# Designing a Nanobody Against a BLUF Photoreceptor

The target is an Acinetobacter protein of the BLUF family, the sensors of blue light using FAD. Its binding site combines a helix, neighboring strands and the surrounding loops.

Target sequence: MKIQSSYFGLVVLQEDETLVETLHSLQNLILNFSHTNHITGVFYYANLSFYHCIEGESDVVERLLFALNKLNKLGSITHINTIDDLNESLYSEWSMRYVKKESVIFGFFKERNIFRFTPLCLSKKDQKKLVDVIATQFTIAKKKTYKRGYKVRNLIL

Starting nanobody: QVQLVESGGGLVQPGGSLRLSCAASGSISSDRLTGWYRQAPGKQRELVAHISNGDDTIYADSVKGRFTISRDNAKNTVYLQMNSLKPEDTAVYYCNEETVGSPDGDDDDLEFTESWGQGTQVTVSS

The predicted pose of the binder on its target:
Amino acid sequence: MKIQSSYFGLVVLQEDETLVETLHSLQNLILNFSHTNHITGVFYYANLSFYHCIEGESDVVERLLFALNKLNKLGSITHINTIDDLNESLYSEWSMRYVKKESVIFGFFKERNIFRFTPLCLSKKDQKKLVDVIATQFTIAKKKTYKRGYKVRNLIL
Amino acid sequence: QVQLVESGGGLVQPGGSLRLSCAASGSISSDRLTGWYRQAPGKQRELVAHISNGDDTIYADSVKGRFTISRDNAKNTVYLQMNSLKPEDTAVYYCNEETVGSPDGDDDDLEFTESWGQGTQVTVSS
Repeated sequence: MKIQSSYFGLVVLQEDETLVETLHSLQNLILNFSHTNHITGVFYYANLSFYHCIEGESDVVERLLFALNKLNKLGSITHINTIDDLNESLYSEWSMRYVKKESVIFGFFKERNIFRFTPLCLSKKDQKKLVDVIATQFTIAKKKTYKRGYKVRNLIL
Repeated sequence: QVQLVESGGGLVQPGGSLRLSCAASGSISSDRLTGWYRQAPGKQRELVAHISNGDDTIYADSVKGRFTISRDNAKNTVYLQMNSLKPEDTAVYYCNEETVGSPDGDDDDLEFTESWGQGTQVTVSS
């Protein structure tokens, strides 16, 4: 059964890892898993906070969530919604994205006099509204002929 | 691409002070986090302090009240003032610059990079 599950949470830094190392570990795990197992979705990052929407077969989504829990780089995870029997994927691929200050997503916070991406500080009602705002951005993007791809980063240690 | 050069390490007695400098060259992003990490022999590298573009600072608990991170944007340099030094502060100190964001104006793909300096030795010994 294909599902869509949505989460807010925090990116947790260990004392021996940088933010970039942490994000790279998350990206590599999810990208490799998604490619092999046909996961689509989006991971939005800013301000040590995230939104993650995961689409795929229910057993595969559960395995990804288990692998993420074992990686232990995400915390304060709040489940927002699950859509069962998903007829059509919202996302064509899995991607990791940034919440820009000029984005509609960031604007949701600015309208509430919040100047950092802090989805966990929102009321439950506003968290659900934010999920809808994010989904609308991708519905609008699908109407354009523009495609998005992954970006390879350089990590030098 | 950013290159980082640390300086200011050395040998100091317990209770002494040192100031580390991290000079950056090359392109400097407005959305960066610059910081100091340290690694003692046989231990894992650990965070010491970060400073953001907005001058928000974060310190490891072990250095709070003793160390101060600051930035001089005119010189593209970040400083770590280390006071009340202890033998436990003995380590190689590394400067790190992390860029996390989306530099392209027409998409929101996340890009993240980091650069490390070569390290400077700090030794606190009688």

Residues are numbered sequentially along each chain, without an antibody scheme. The binder's CDR3 lies across target helix residues L19, V20, L23 and H24 and strand residues Y44, Y45 and M96 to Y98. All structures and binding effects are computed, and none has been tested experimentally. Each step mutates the best design so far, called the reference.

## The target strands and the binder loops beside them

Step 1 makes L110I. The binder's leucine rests against target Y45, M96, R97 and Y98 and shares a backbone hydrogen bond with M96. Computed against the reference, the mutation is positive for binding and is kept. Isoleucine touches the same four residues, although this model lacks the backbone bond, and binder S30 gains contacts with target Y98 and K101. The branched side chain may fit the strand surface better.

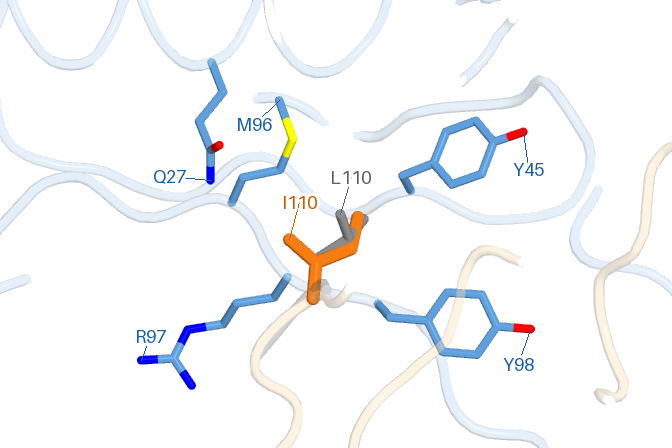
L110I beside target Y45, M96, R97 and Y98, with the old side chain gray, the new one orange and target residues blue. The close-ups each come from a single predicted structure, whose polar contacts are dashed; the text follows the consensus of the predictions, so the two can differ.

Step 2 makes D31L+G101V. In CDR1, D31 hydrogen-bonds to the backbone of target N47 and lies against Y98, which binder G101 only grazes. With this pair, predicted binding drops sharply, and the reference stands. The variant cannot be placed reliably on the target. Either losing a polar contact or crowding the glycine position could be responsible.

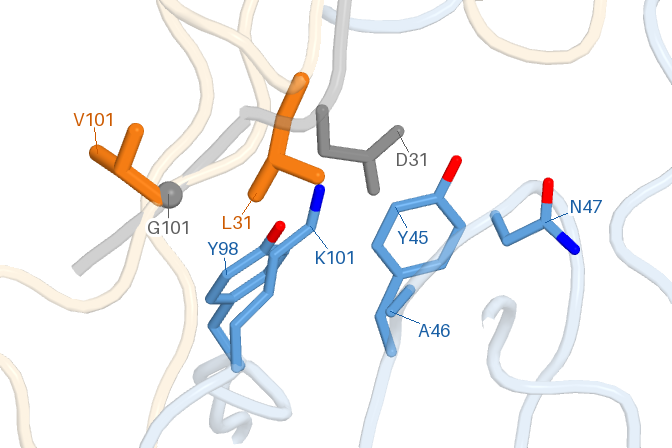
D31L+G101V overlaid on the earlier pose, near target Y45, N47 and Y98.

Step 3 makes D106G at a CDR3 aspartate that forms a salt bridge with target R148. The modeled interface is likely about as good as that of the reference, which stays. Glycine merely brushes target K100, and some CDR1 contacts vanish, so the bridge appears dispensable.

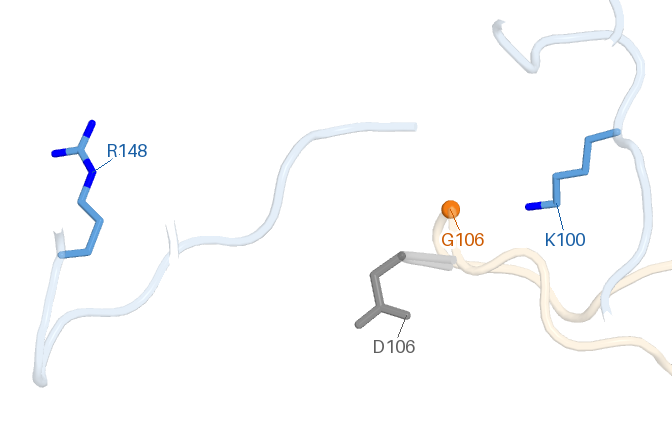
D106G with target K100 and R148.

Step 4 makes S30D+D107T. Binder S30 hydrogen-bonds to target Y98 and touches K101, while the backbone of binder D107 bonds to target K100. The computed effect on binding is flat, and neither mutation is kept. D30 retains only the K101 contact. T107 preserves the bond to K100, presumably because a backbone bond does not require aspartate.

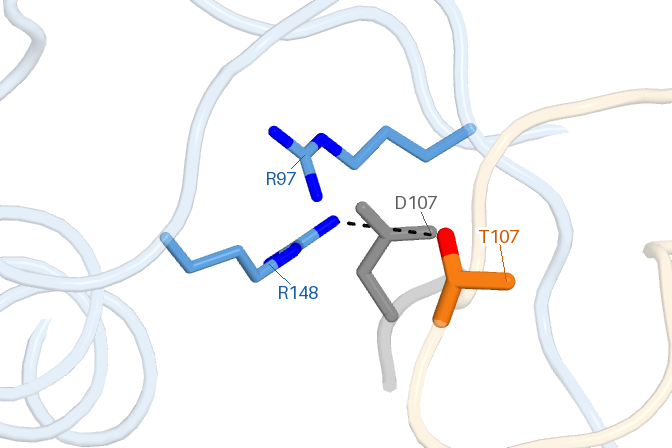
D107T with target R97 and R148.

Step 5 makes D56R+D108Q. In CDR2, D56 pairs with target R116. In CDR3, D108 pairs with target R97, hydrogen-bonds to Y44 and joins backbones with Y98. If both change, binding is expected to fall steeply, so the pair is discarded. Both salt bridges disappear: R56 bonds to the backbone of target N47, and Q108 simply leans on R97. The target arginines probably favor acidic partners, although the two effects cannot be separated.

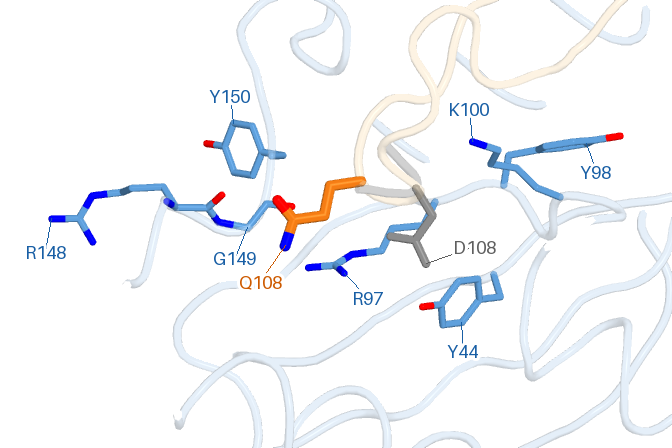
D108Q among target Y44, R97, Y98 and K100.

Step 6 makes D31E+G105D. Binder D31 contacts target N47 and Y98, while G105 in CDR3 skims target K100. The modeled interface is likely better, and this variant becomes the reference. E31 hydrogen-bonds to Y98, D105 remains peripheral, and binder D104 gains a backbone bond to K100 as S30 loses its contacts. Glutamate's longer reach may help, as may a shift in CDR3.

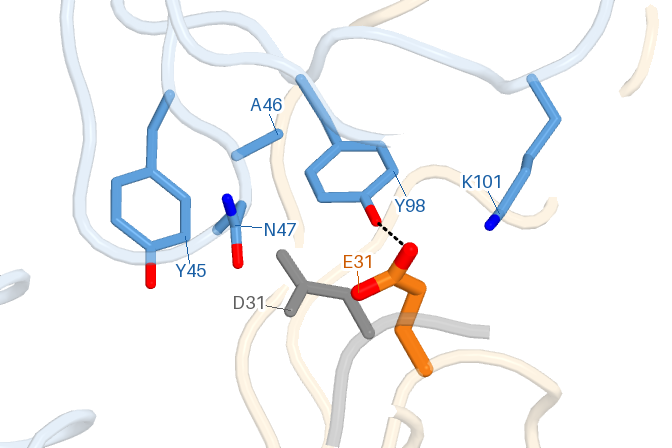
D31E near target Y45, N47 and Y98.

## The target helix

Step 7 makes F112I in CDR3, where the aromatic ring covers target V20, L23 and H24. The computed result is strongly negative for binding, and phenylalanine stays. Isoleucine reaches V20 and L23 but misses H24, suggesting that contact farther along the helix matters.

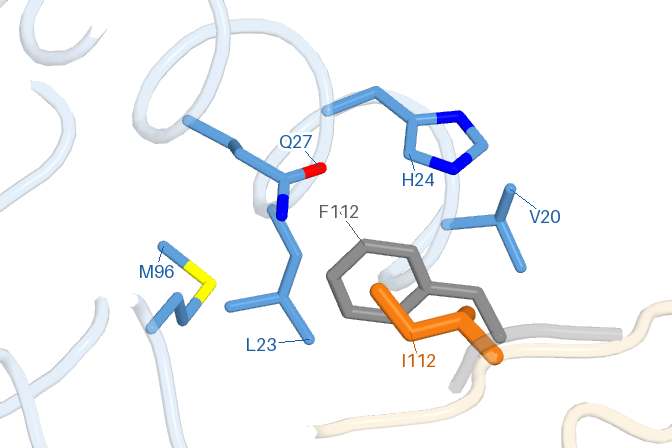
F112I against target V20, L23 and H24.

Step 8 makes V100I in CDR3, where valine sits against target L23, Y45 and Y98. With this mutation, predicted binding goes up, and I100 is carried forward. Isoleucine keeps those partners and adds target L19 and V20. Its extra carbon probably fills hydrophobic space between helix and strands.

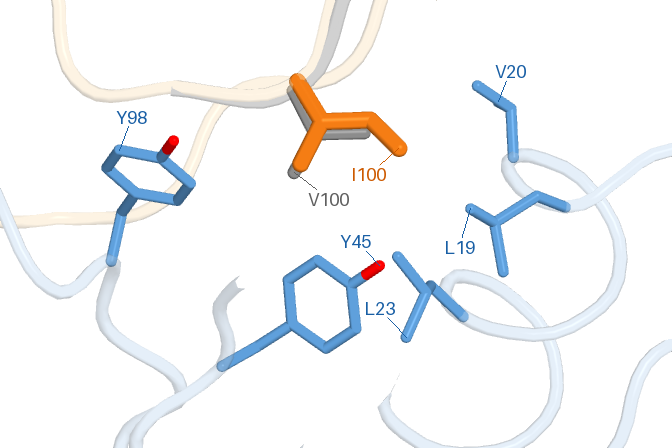
V100I among target L19, V20, L23, Y45 and Y98.

Step 9 makes S30D+F112L. In the current reference, S30 has no stable partner, and F112 touches target V20, L23, H24, Q27 and M96. The modeled interface likely improves, and both mutations are kept. D30 only grazes target Y98, while L112 holds L23 and H24. Leucine may fit more comfortably despite touching less. S30D brings no evident gain in step 4, but neither step isolates it.

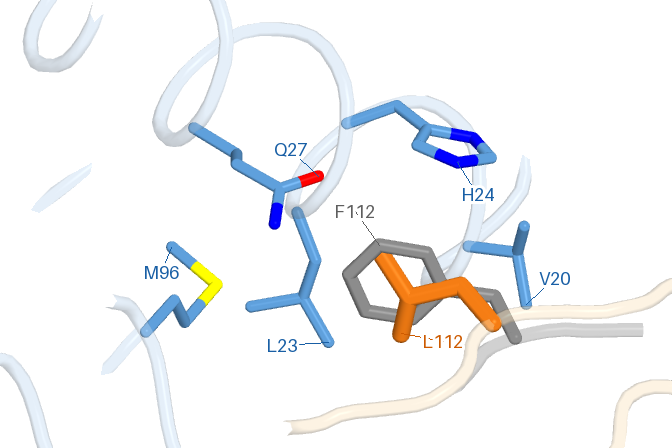
F112L with target V20, L23, H24, Q27 and M96.

Step 10 makes D107I+E114Q, both in CDR3. D107 has its backbone bond to target K100. E114 hydrogen-bonds to target T18, touches V20 and lies near the similarly charged E21. Computed against the reference, the pair is negative for binding and is dropped. Q114 bonds to both T18 and E21, but I107 loses the K100 bond, and binder E31 loses target Y45 and N47. These losses may outweigh any relief of charge repulsion.

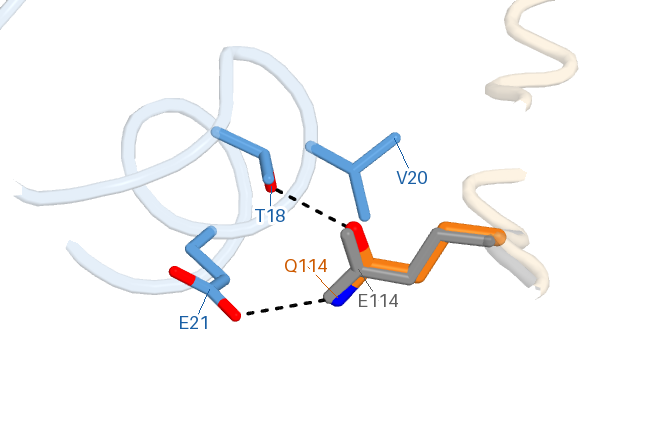
E114Q beside target T18, V20 and E21.

## The target loops and the central hydrophobic patch

Step 11 makes D107S, again where the binder backbone bonds to target K100. Predicted binding stays put, and aspartate remains. Serine preserves the bond, as threonine does and isoleucine does not, which suggests that small polar residues all support this loop shape.

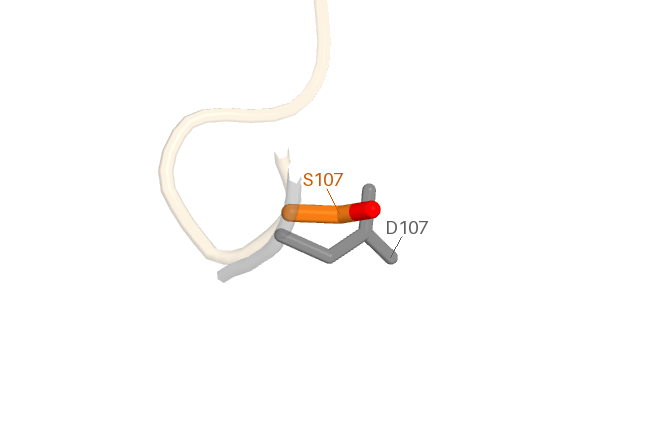
D107S, with no target residue close enough to be drawn.

Step 12 makes D56S+I110V. Binder D56 pairs with target R116. I110 now touches target Y45, M96 and R97 and shows the backbone bond to M96. The modeled interface is likely far worse, so the reference holds. S56 has no lasting contact, and V110 keeps the backbone bond but trades Y45 for Y98. The missing salt bridge, the smaller hydrophobic side chain or both could explain the drop.

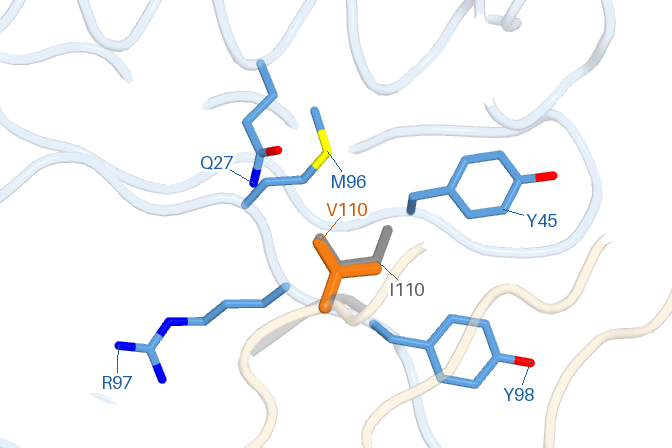
I110V beside target Y45, M96, R97 and Y98.

Step 13 makes D56E+T113D, changing the partner of target R116 and a CDR3 threonine that hardly reaches target V20. The computed outcome is flat for binding, and neither is adopted. E56 maintains the salt bridge, and D113 stays marginal. Alongside the arginine and serine variants, this suggests that charge matters more than length at position 56.

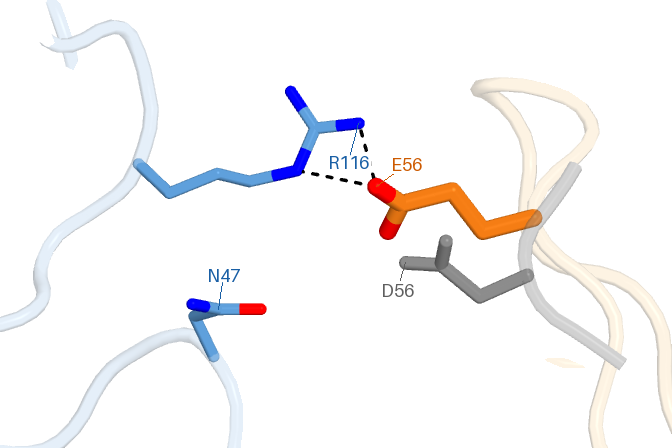
D56E with target N47 and R116.

Step 14 makes I58Y in CDR2, where isoleucine rests on target L13. With tyrosine here, binding is expected to hold about level, and I58 stays. The ring also meets L13, as does binder H50 now. This position seems to tolerate bulk without rewarding it.

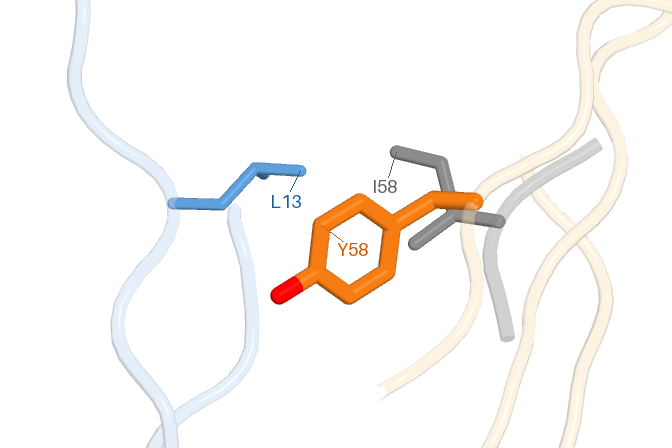
I58Y beside target L13.

Step 15 makes L112I, where the binder's leucine contacts target L23 and H24. The modeled interface is likely much poorer than that of the reference, and leucine is retained. As in step 7, isoleucine touches V20 and L23 but misses H24. Because the two side chains are isomers, shape is the probable cause: branching next to the backbone seems to leave H24 out of reach.

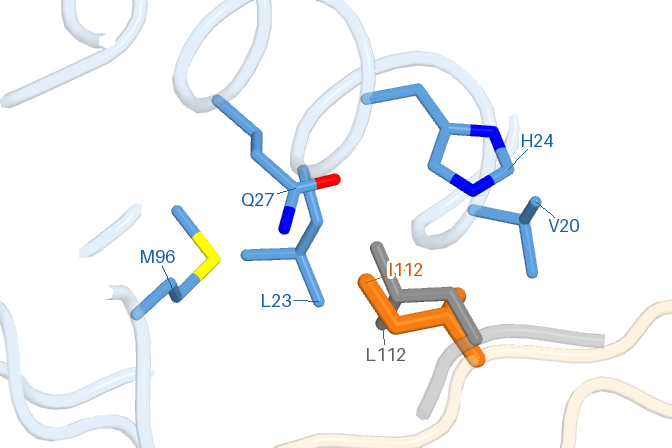
L112I against target V20, L23 and H24.

## The interface as a whole

The best design comes from step 9 and carries S30D+D31E+V100I+G105D+L110I+F112L. It has a confidently modeled interface and is predicted to bind far better than the starting nanobody.

Final sequence: QVQLVESGGGLVQPGGSLRLSCAASGSISDERLTGWYRQAPGKQRELVAHISNGDDTIYADSVKGRFTISRDNAKNTVYLQMNSLKPEDTAVYYCNEETIGSPDDDDDDIELTESWGQGTQVTVSS

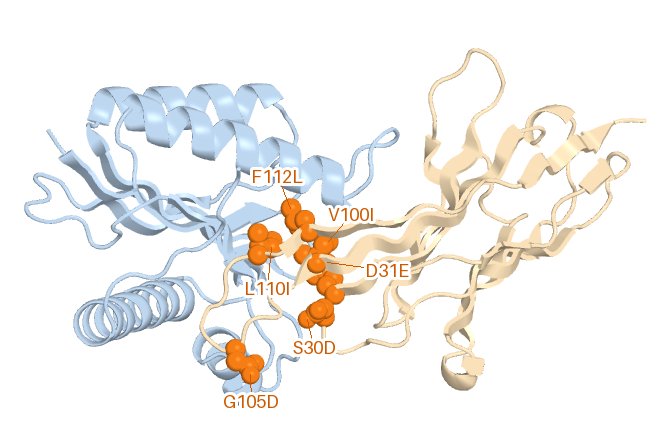
The final complex, with the target pale blue, the binder pale orange and the mutated side chains as orange spheres.

The predictions favor a closely fitted hydrophobic center in CDR3: isoleucine at 100 between helix and strands, isoleucine at 110 against target Y45 and M96, and leucine at 112 reaching target H24. Around it, they favor acids at binder positions 56 and 108, facing target R116 and R97, and glutamate at 31 near target Y98, although these preferences rest on paired mutations. Binder E98 contacts target T18 to V20 but is never varied.

Binder positions 58, 106 and 113 appear tolerant, and 107 accepts small polar residues that preserve its backbone bond. The predictions argue most directly against isoleucine at 112. They also disfavor combinations that remove the acids at 56 or 108, shrink 110, put hydrophobic residues at 31 and 101, or pair isoleucine at 107 with glutamine at 114.